Researcher: A leucine near the end of a helix sits amid several binder side chains in this site. The target is a DUF2203 domain-containing protein from a Chloroflexota bacterium, and the binder is a nanobody, numbered sequentially rather than by an antibody scheme.

Target: MDSFDRYFTEEEANALLEELLPDIELLISTRNRIVEIQPEFDSGLQKALGNGGSHATGELLILMGRIQRLVERIQRTGALVKNLEQGLLDFPAEREGRTVYLCWQYGEPTVAYWHDIDAGFAGRQPL

Starting binder: QVQLQESGGGLVQAGGSLRLSCAASGRTFSTFVMGWFRQAPGTEREFVAAINLIIGKTYYADSVKGRFTISIDKAKNTVYLQMNSLKPEDTAVYYCAAGSFSNGSVDYDYWGQGTQVTVSS

Backbone model:
């Protein structure tokens, strides 16, 4: 079932992207920081992952919580965070009577591509 | 709001291999950890393997390290557990779990129904 809370035009998606960009930049920088420090705190993370609900306290777990809050904030707008590593966002839209995603990757100046829901980034086409 | 369904369990001879699958559906963008746990009769559930979806790192219990491999197909929202060199002590119900990093901890909020793995000698 391809039902979404919000559907975007190209213009609406681009307007929202401008509002989200600071959050997207913080998301990407936070992920980069996590990758940088992960080797120092990996044993604490292993314990937390295995024990469920562990109070292992390193900076790593705090930063992972921040990633989650940022993703939830972005997704409350109706945008979808599809890939943290590549900075991919999708925006549900209707095109020629069917549901598609408008597709944006961090670094692109605007939302300028679309793809079918099941085609993914690799199947995207210019708007 | 995440639903998890395991498959691939069964009976296998010691030394054999088996691949478990866990199909995730629903609001999977709210989960950042996928893991496998197992429970044999009369024992507490134990950790087997996990993948941290934020950084792509995998983690294993010492008892399975080198024999089991967790992986994910993000396009299909499916997590796999490849189990090689199986031993009778690997006999258990295997559960897929999905969780998040809330308030500085790891919480596994979603669990599958489990799939039985039986390793005969």
């Amino acid at each position: 079932m391809d039902s979404f809370d919000r559907y975007f035009t190209e213009e609406e998606a681009n307007a929202l992207l401008e509002e989200l960009l600071p959050d997207i930049e913080l998301l990407i920088s936070t992920r980069n920081r996590i990758v940088e420090i992960q080797p120092e705190f990996d044993s604490g993370l292993q314990k937390a992952l295995g024990n469920g609900g562990s109070h292992a306290t390193g900076e790593l777990l705090i930063l992972m919580g921040r990633i989650q809050r940022l993703v939830e904030r972005i997704q409350r707008t109706g945008a979808l965070v599809k890939n943290l590593e590549q900075g991919l966002l999708d925006f549900p839209a209707e095109r020629e009577g069917r549901t598609v995603y408008l597709c944006w990757q961090y670094g692109e100046p605007t939302v300028a591509y679309w793809h079918d829901i099941d085609a993914g980034f690799a199947g995207r086409q210019p708007l | 709001q995440v639903q998890l369904q395991e498959s691939g369990g069964g009976l296998v001879q010691a030394g054999g291999s088996l691949r478990l699958s866990c199909a995730a559906s629903g609001r999977t963008f709210s989960t950042f950890v996928m893991g496998w746990f197992r429970q044999a009769p009369g024992t507490e559930r134990e950790f087997v393997a996990a993948i941290n979806l934020i950084i792509g790192k995998t983690y294993y219990a010492d008892s399975v390290k080198g024999r089991f491999t967790i992986s994910i197909d993000k396009a299909k929202n499916t997590v796999y557990l490849q189990m090689n060199s199986l031993k009778p002590e690997d006999t258990a119900v295997y559960y897929c779990a999905a969780g998040s990093f809330s308030n500085g901890s790891v919480d596994y909020d979603y669990w599958g129904q489990g799939t039985q793995v039986t390793v005969s000698s």

Modeller: That is target Leu49, surrounded by binder Val33, Phe47, Tyr59, Val106 and Tyr108. All structures and binding outcomes here are computed, not measured, and may be mistaken.

Researcher: Each candidate is made from the incumbent, the best design so far, and compared with it. Do Gly104 to Tyr and Asp107 to Asn push affinity up or down?

Modeller: Neither direction, the prediction suggests, so the incumbent stays. Both CDR3 positions only graze the target. The new ring merely brushes target Ser54 and Leu61, and binder Asn107 makes no lasting contact.

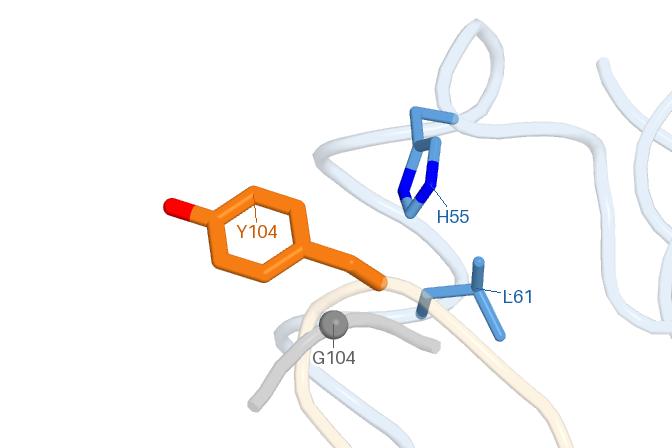
Gly104 to Tyr near target His55 and Leu61, with the old residue gray, the new one orange and target residues blue. Throughout, dashed lines are the polar contacts of just the one model drawn; a bond that most other predictions lack is treated as absent in the text.

Researcher: Would Asn52 to Glu with Gly104 to His be worth keeping?

Modeller: Yes, predicted binding improves, and this becomes the incumbent. In CDR2, Glu52 rests against target Met64 as Asn did, while binder His104 only skims the surface. The contacts don't explain the gain, and neither swap can take sole credit.

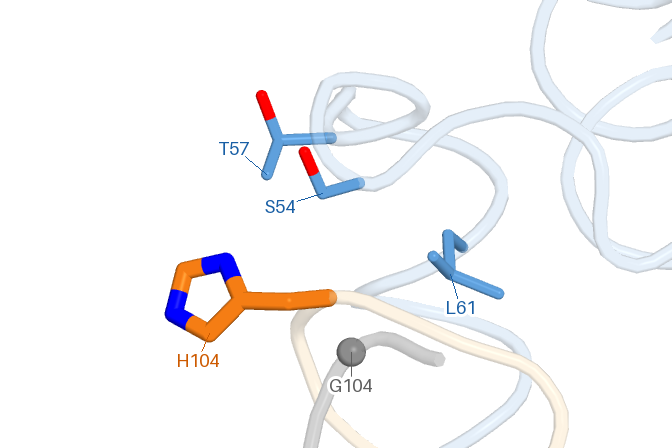
Gly104 to His near target Ser54, Thr57 and Leu61.

Researcher: Is binding impaired by Ile55 to Trp?

Modeller: Yes, it's predicted to be. This CDR2 Ile touches target Ile34 and Val35. Trp leaves Val35, reaches target Met64, Ile67 and Leu84, and hydrogen-bonds to Glu85. However, binder Ile54 loses its backbone hydrogen bond to target Arg31, so the bulk may displace its neighbour.

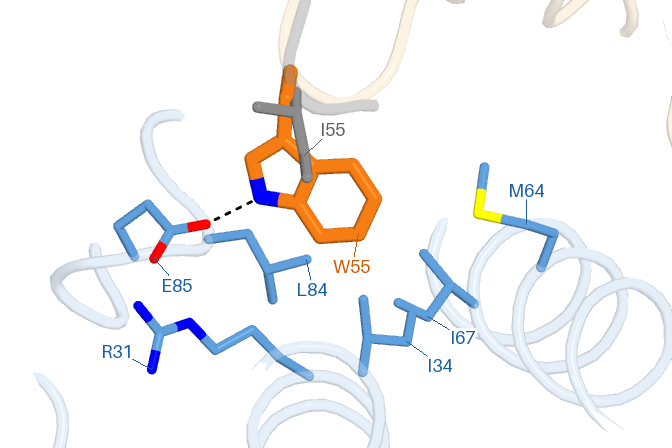
Ile55 to Trp near target Arg31, Ile34 and Glu85, with the old binder laid onto the new pose.

Researcher: Can you tell me whether Lys57 to Pro improves or worsens binding?

Modeller: Neither; it looks neutral in the prediction and isn't kept. This CDR2 position trades target Gln38 for Pro39 and Met64. Binder Tyr59 gains a hydrogen bond while Ile54 loses one, so the changes may cancel.

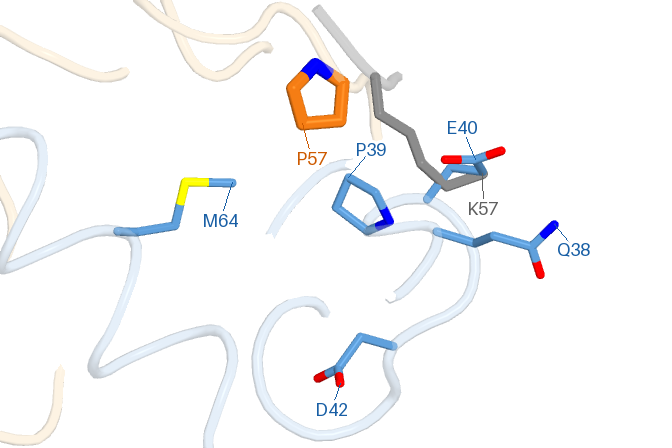
Lys57 to Pro near target Gln38, Pro39 and Met64.

Researcher: Would Lys57 to Ser with Phe101 to Trp hurt the binder's grip?

Modeller: Yes, modelled binding weakens. In CDR3, Trp keeps Phe's contacts and adds target Leu45 and Leu49, but the short Ser hardly reaches target Gln38, and binder Glu52 leaves target Met64. Either swap could be responsible.

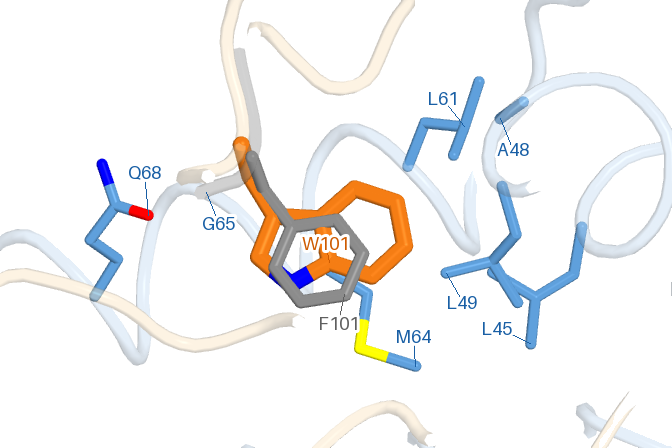
Phe101 to Trp near target Leu45, Leu49, Leu61 and Met64.

Researcher: I'd welcome your opinion on whether Glu52 to Asn with Ile54 to Val moves affinity up or down.

Modeller: Down, as computed. Asn still touches target Met64, and Val keeps Ile's hydrophobic contacts with target Met64, Ile67 and Leu84, but its backbone bond to Arg31 disappears. That may matter, though this CDR2 pair also undoes an adopted swap.

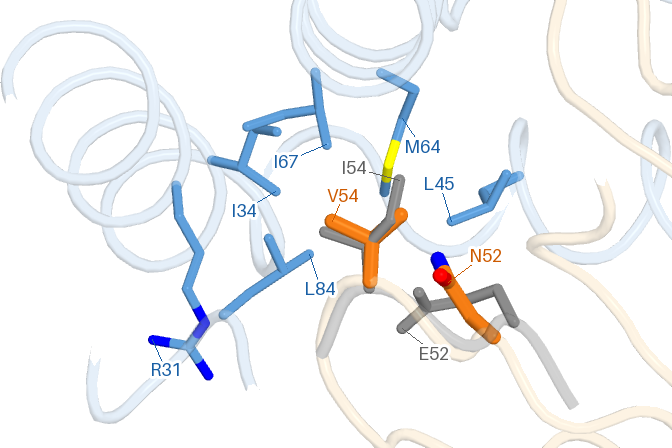
Ile54 to Val and Glu52 to Asn near target Arg31, Met64, Ile67 and Leu84.

Researcher: If Lys57 to Arg were adopted, would it be worth keeping?

Modeller: Not especially; predicted binding barely changes, so Lys stays. Arg retains target Gln38 and adds a salt bridge to Asp42, perhaps offset by the cost of taking those charges out of water.

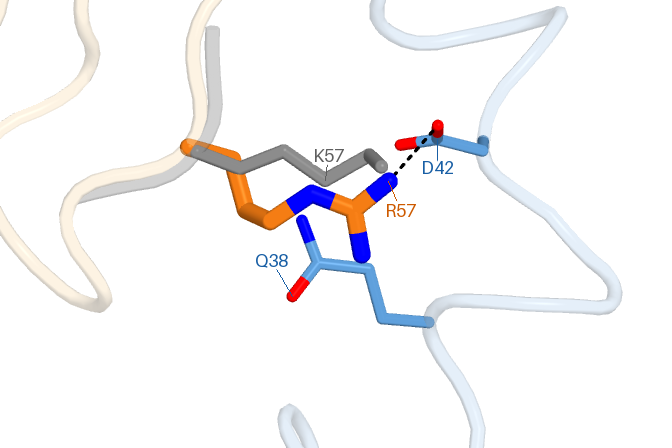
Lys57 to Arg near target Gln38 and Asp42.

Researcher: Is binding impaired by Val106 to Gly?

Modeller: Yes, severely, in the prediction. This CDR3 Val sits against target Ala48 and Leu49, whereas Gly makes only glancing contact. Removing the side chain probably uncovers a hydrophobic patch and loosens the loop.

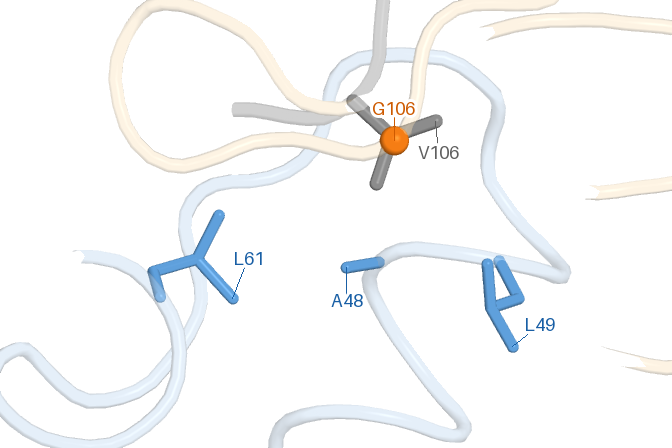
Val106 to Gly near target Ala48 and Leu49.

Researcher: Does Ile55 to Tyr improve or worsen binding?

Modeller: It's expected to worsen it. Tyr still meets target Ile34 and Val35, but binder Ile54 loses target Leu84 and its bond to Arg31, and binder Lys57 leaves target Gln38. As with Trp, a large ring here seems to disturb CDR2.

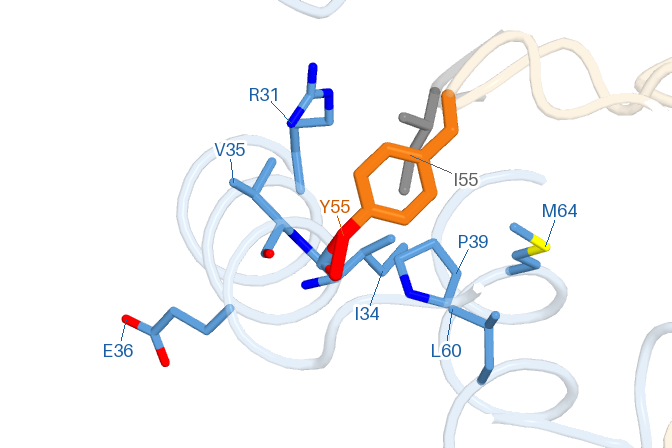
Ile55 to Tyr near target Arg31, Ile34 and Val35.

Researcher: Would Tyr59 to Asn with Phe101 to Ile hurt the grip?

Modeller: Yes, predicted binding weakens. In CDR2, Asn keeps target Gln46 and Leu49 and bonds to the Gln46 backbone, but gives up Tyr's contact with Leu45 and hydrogen bond to Asp42. Binder Ile101 retains Phe's partners, so the contacts don't settle which swap is responsible.

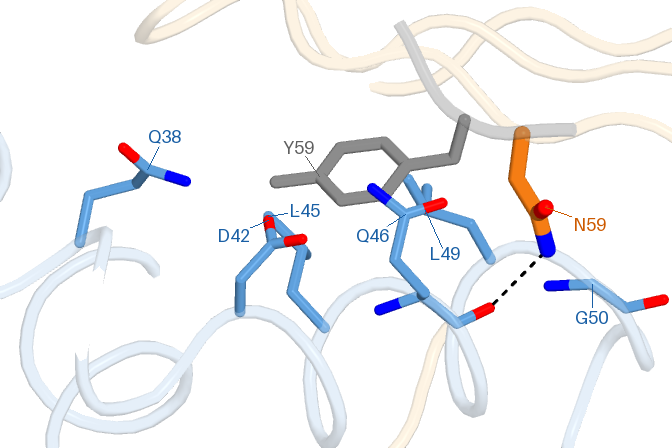
Tyr59 to Asn near target Asp42, Leu45, Gln46 and Leu49.

Researcher: Which way do Ile54 to Ser and Val106 to Tyr push affinity?

Modeller: Far down, by prediction, and no reliable pose emerges to show contacts. Plausibly, polar Ser suits the patch of target Met64, Ile67 and Leu84 poorly, or Tyr is too large beside target Ala48 and Leu49.

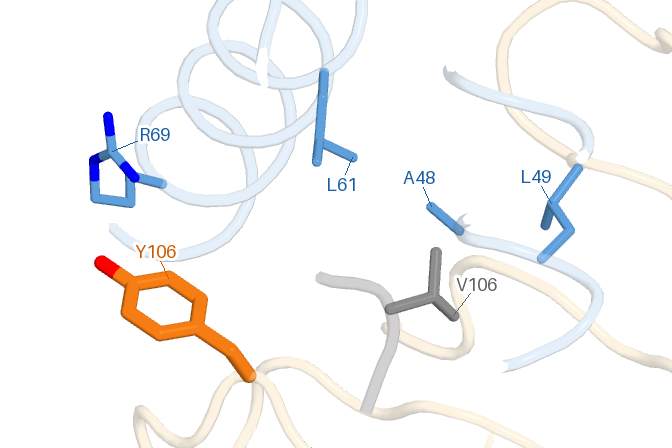
Val106 to Tyr, laid onto the earlier design's pose, near target Ala48, Leu49 and Leu61.

Researcher: Would Tyr108 to Met be worth keeping?

Modeller: No, computed binding declines. This CDR3 Tyr lies against target Leu49 and hydrogen-bonds to its backbone. Met, lacking both ring and hydroxyl, finds no stable contact, and binder Val33 and Val106 also lose that leucine.

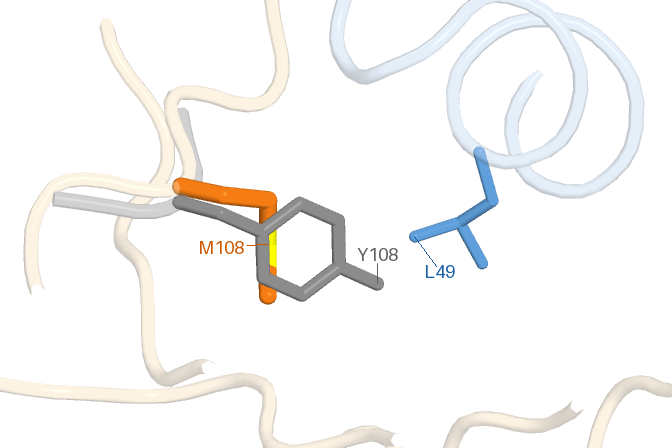
Tyr108 to Met near target Leu49.

Researcher: Is binding impaired by Tyr59 to Thr?

Modeller: Not at all; it's predicted to be enhanced, making this candidate the incumbent. Thr keeps target Gln46 and Leu49 but gives up Leu45 and the Asp42 hydrogen bond. Binder Glu52 now reaches target Leu49, and binder Lys57 reaches target Leu45, suggesting that the smaller side chain lets its neighbours settle in. Asn shows similar shifts, so its earlier decline may owe something to the accompanying Phe101 swap.

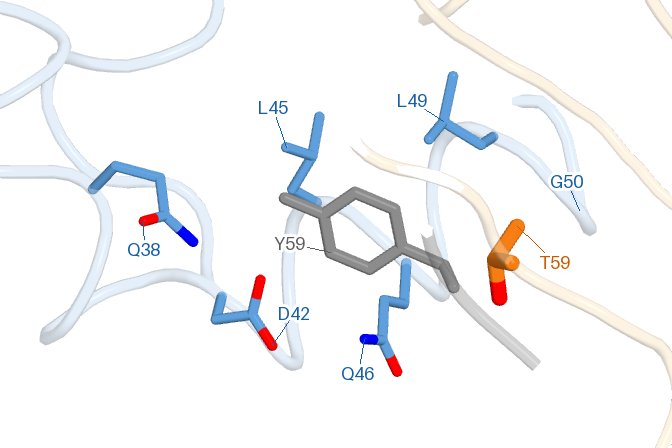
Tyr59 to Thr near target Asp42, Leu45, Gln46 and Leu49.

Researcher: Can you tell me whether Val106 to Ile improves or worsens binding?

Modeller: Worsens it, as modelled. Ile still covers target Ala48 and Leu49 but loses the backbone bond to Gly52, while binder His104 shifts its backbone bond from target Ser54 to Ala56. One extra carbon may be enough to misalign the loops.

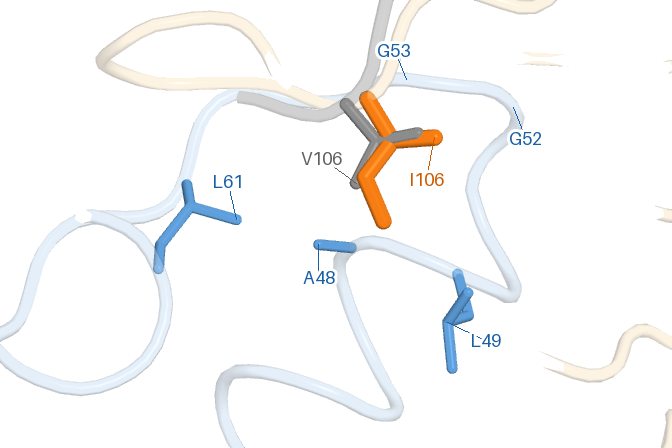
Val106 to Ile near target Ala48, Leu49 and Gly52.

Researcher: Would Ala50 to Gln with Phe101 to Met hurt the grip?

Modeller: Yes, predicted binding is much weaker, with no trustworthy pose. In CDR2, Ala50 just brushes target Leu49, so Gln might crowd it, while flexible Met might poorly replace the ring against target Met64. Both explanations are guesses.

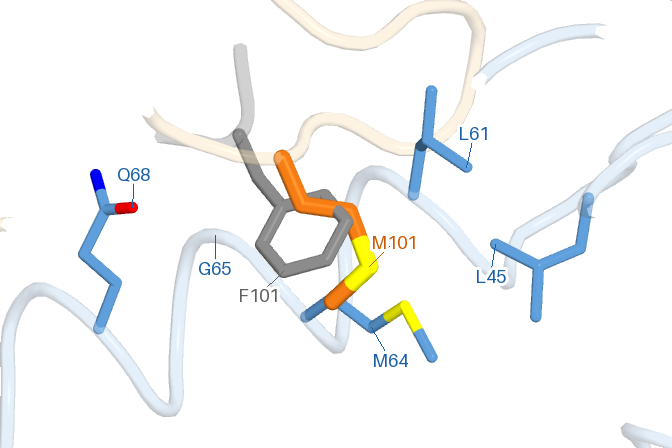
Phe101 to Met, laid onto the earlier design's pose, near target Leu61, Met64 and Gln68.

Researcher: In your view, does Phe29 to Ala send affinity up or down?

Modeller: Down, the prediction says. This CDR1 ring leans on target Gln75, which Ala scarcely reaches. Binder Asn103 also loses target Ile62, so the ring may help steady the whole pose.

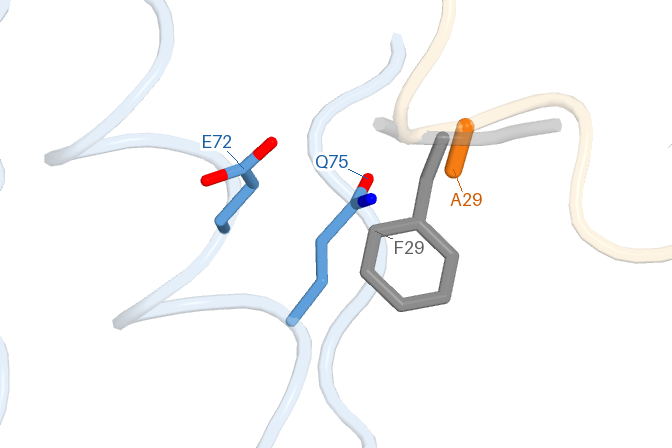
Phe29 to Ala near target Glu72 and Gln75.

Researcher: Would Phe101 to Leu with Tyr108 to Phe be worth adopting?

Modeller: No, expected binding declines sharply, and the pose is too uncertain to read. Phe lacks the hydroxyl that presumably bonds to the backbone of target Leu49, and Leu removes the ring beside target Met64. Their effects can't be separated.

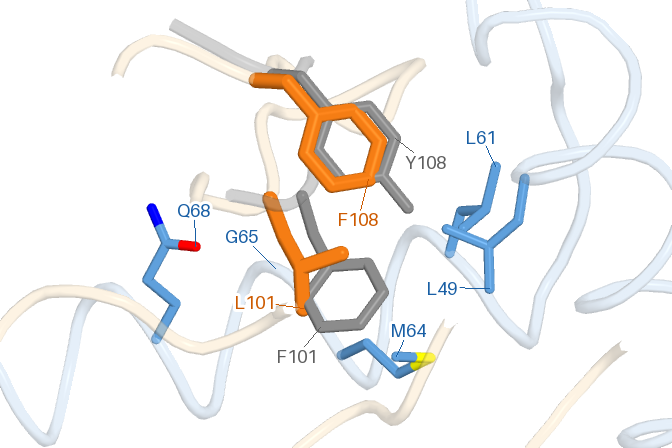
Phe101 to Leu and Tyr108 to Phe near target Leu49, Met64 and Gln68.

Researcher: Is binding impaired by Phe101 to Val with Ser105 to Lys?

Modeller: Yes, greatly, as computed. Val keeps target Met64 and the backbone bond to Gln68, and Lys, like Ser, only grazes the target. However, binder His104 loses its bond to target Ser54, and binder Val106 leaves target Leu49. Either swap may unsettle CDR3.

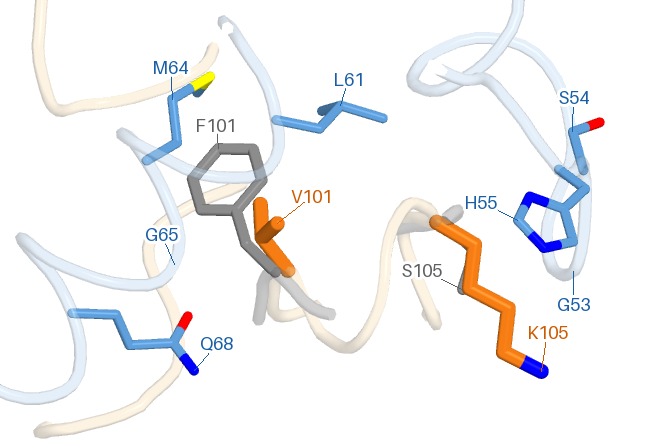
Phe101 to Val and Ser105 to Lys near target Ser54, Leu61, Met64 and Gln68.

Researcher: Which candidate is best overall?

Modeller: The one carrying Asn52 to Glu, Gly104 to His and Tyr59 to Thr. Its predicted binding is far better than the starting design's, with moderate confidence in the interface.

Final binder: QVQLQESGGGLVQAGGSLRLSCAASGRTFSTFVMGWFRQAPGTEREFVAAIELIIGKTTYADSVKGRFTISIDKAKNTVYLQMNSLKPEDTAVYYCAAGSFSNHSVDYDYWGQGTQVTVSS

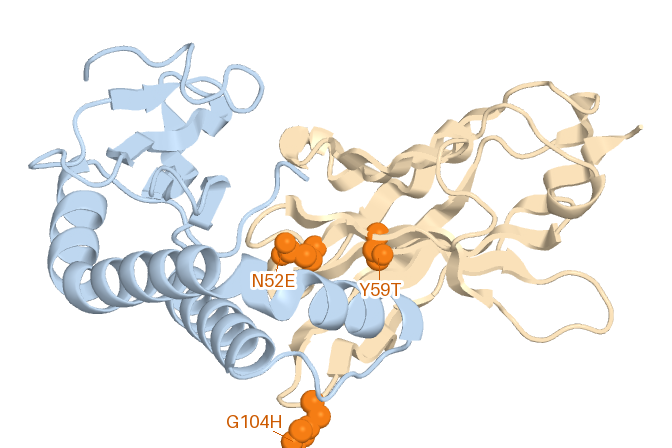
The final complex, target pale blue and binder pale orange, with side chains that differ from the start as orange spheres.

Researcher: What does this target want from a binder?

Modeller: The predictions favor a snug enclosure of target Leu49 by binder Val33, Phe47, Glu52, Thr59 and Val106, with Tyr108 bonding to its backbone. Size seems to matter on the binder: Thr beats Tyr at 59, and Val beats both Gly and Ile at 106. Glu52 and His104 are supported as a pair.

Along the helices, they favor aliphatic side chains at binder 54 and 55, near target Ile34, Met64 and Ile67, and a ring at binder 29 against target Gln75. Binder Phe101 is safest retained, since every candidate replacing it fares worse, though always alongside another swap. Binder position 57 tolerates Arg or Pro.

They disfavor large aromatics at binder 55, replacing Tyr108, and swaps that disturb CDR3's backbone bonds to target Gly52 and Ser54.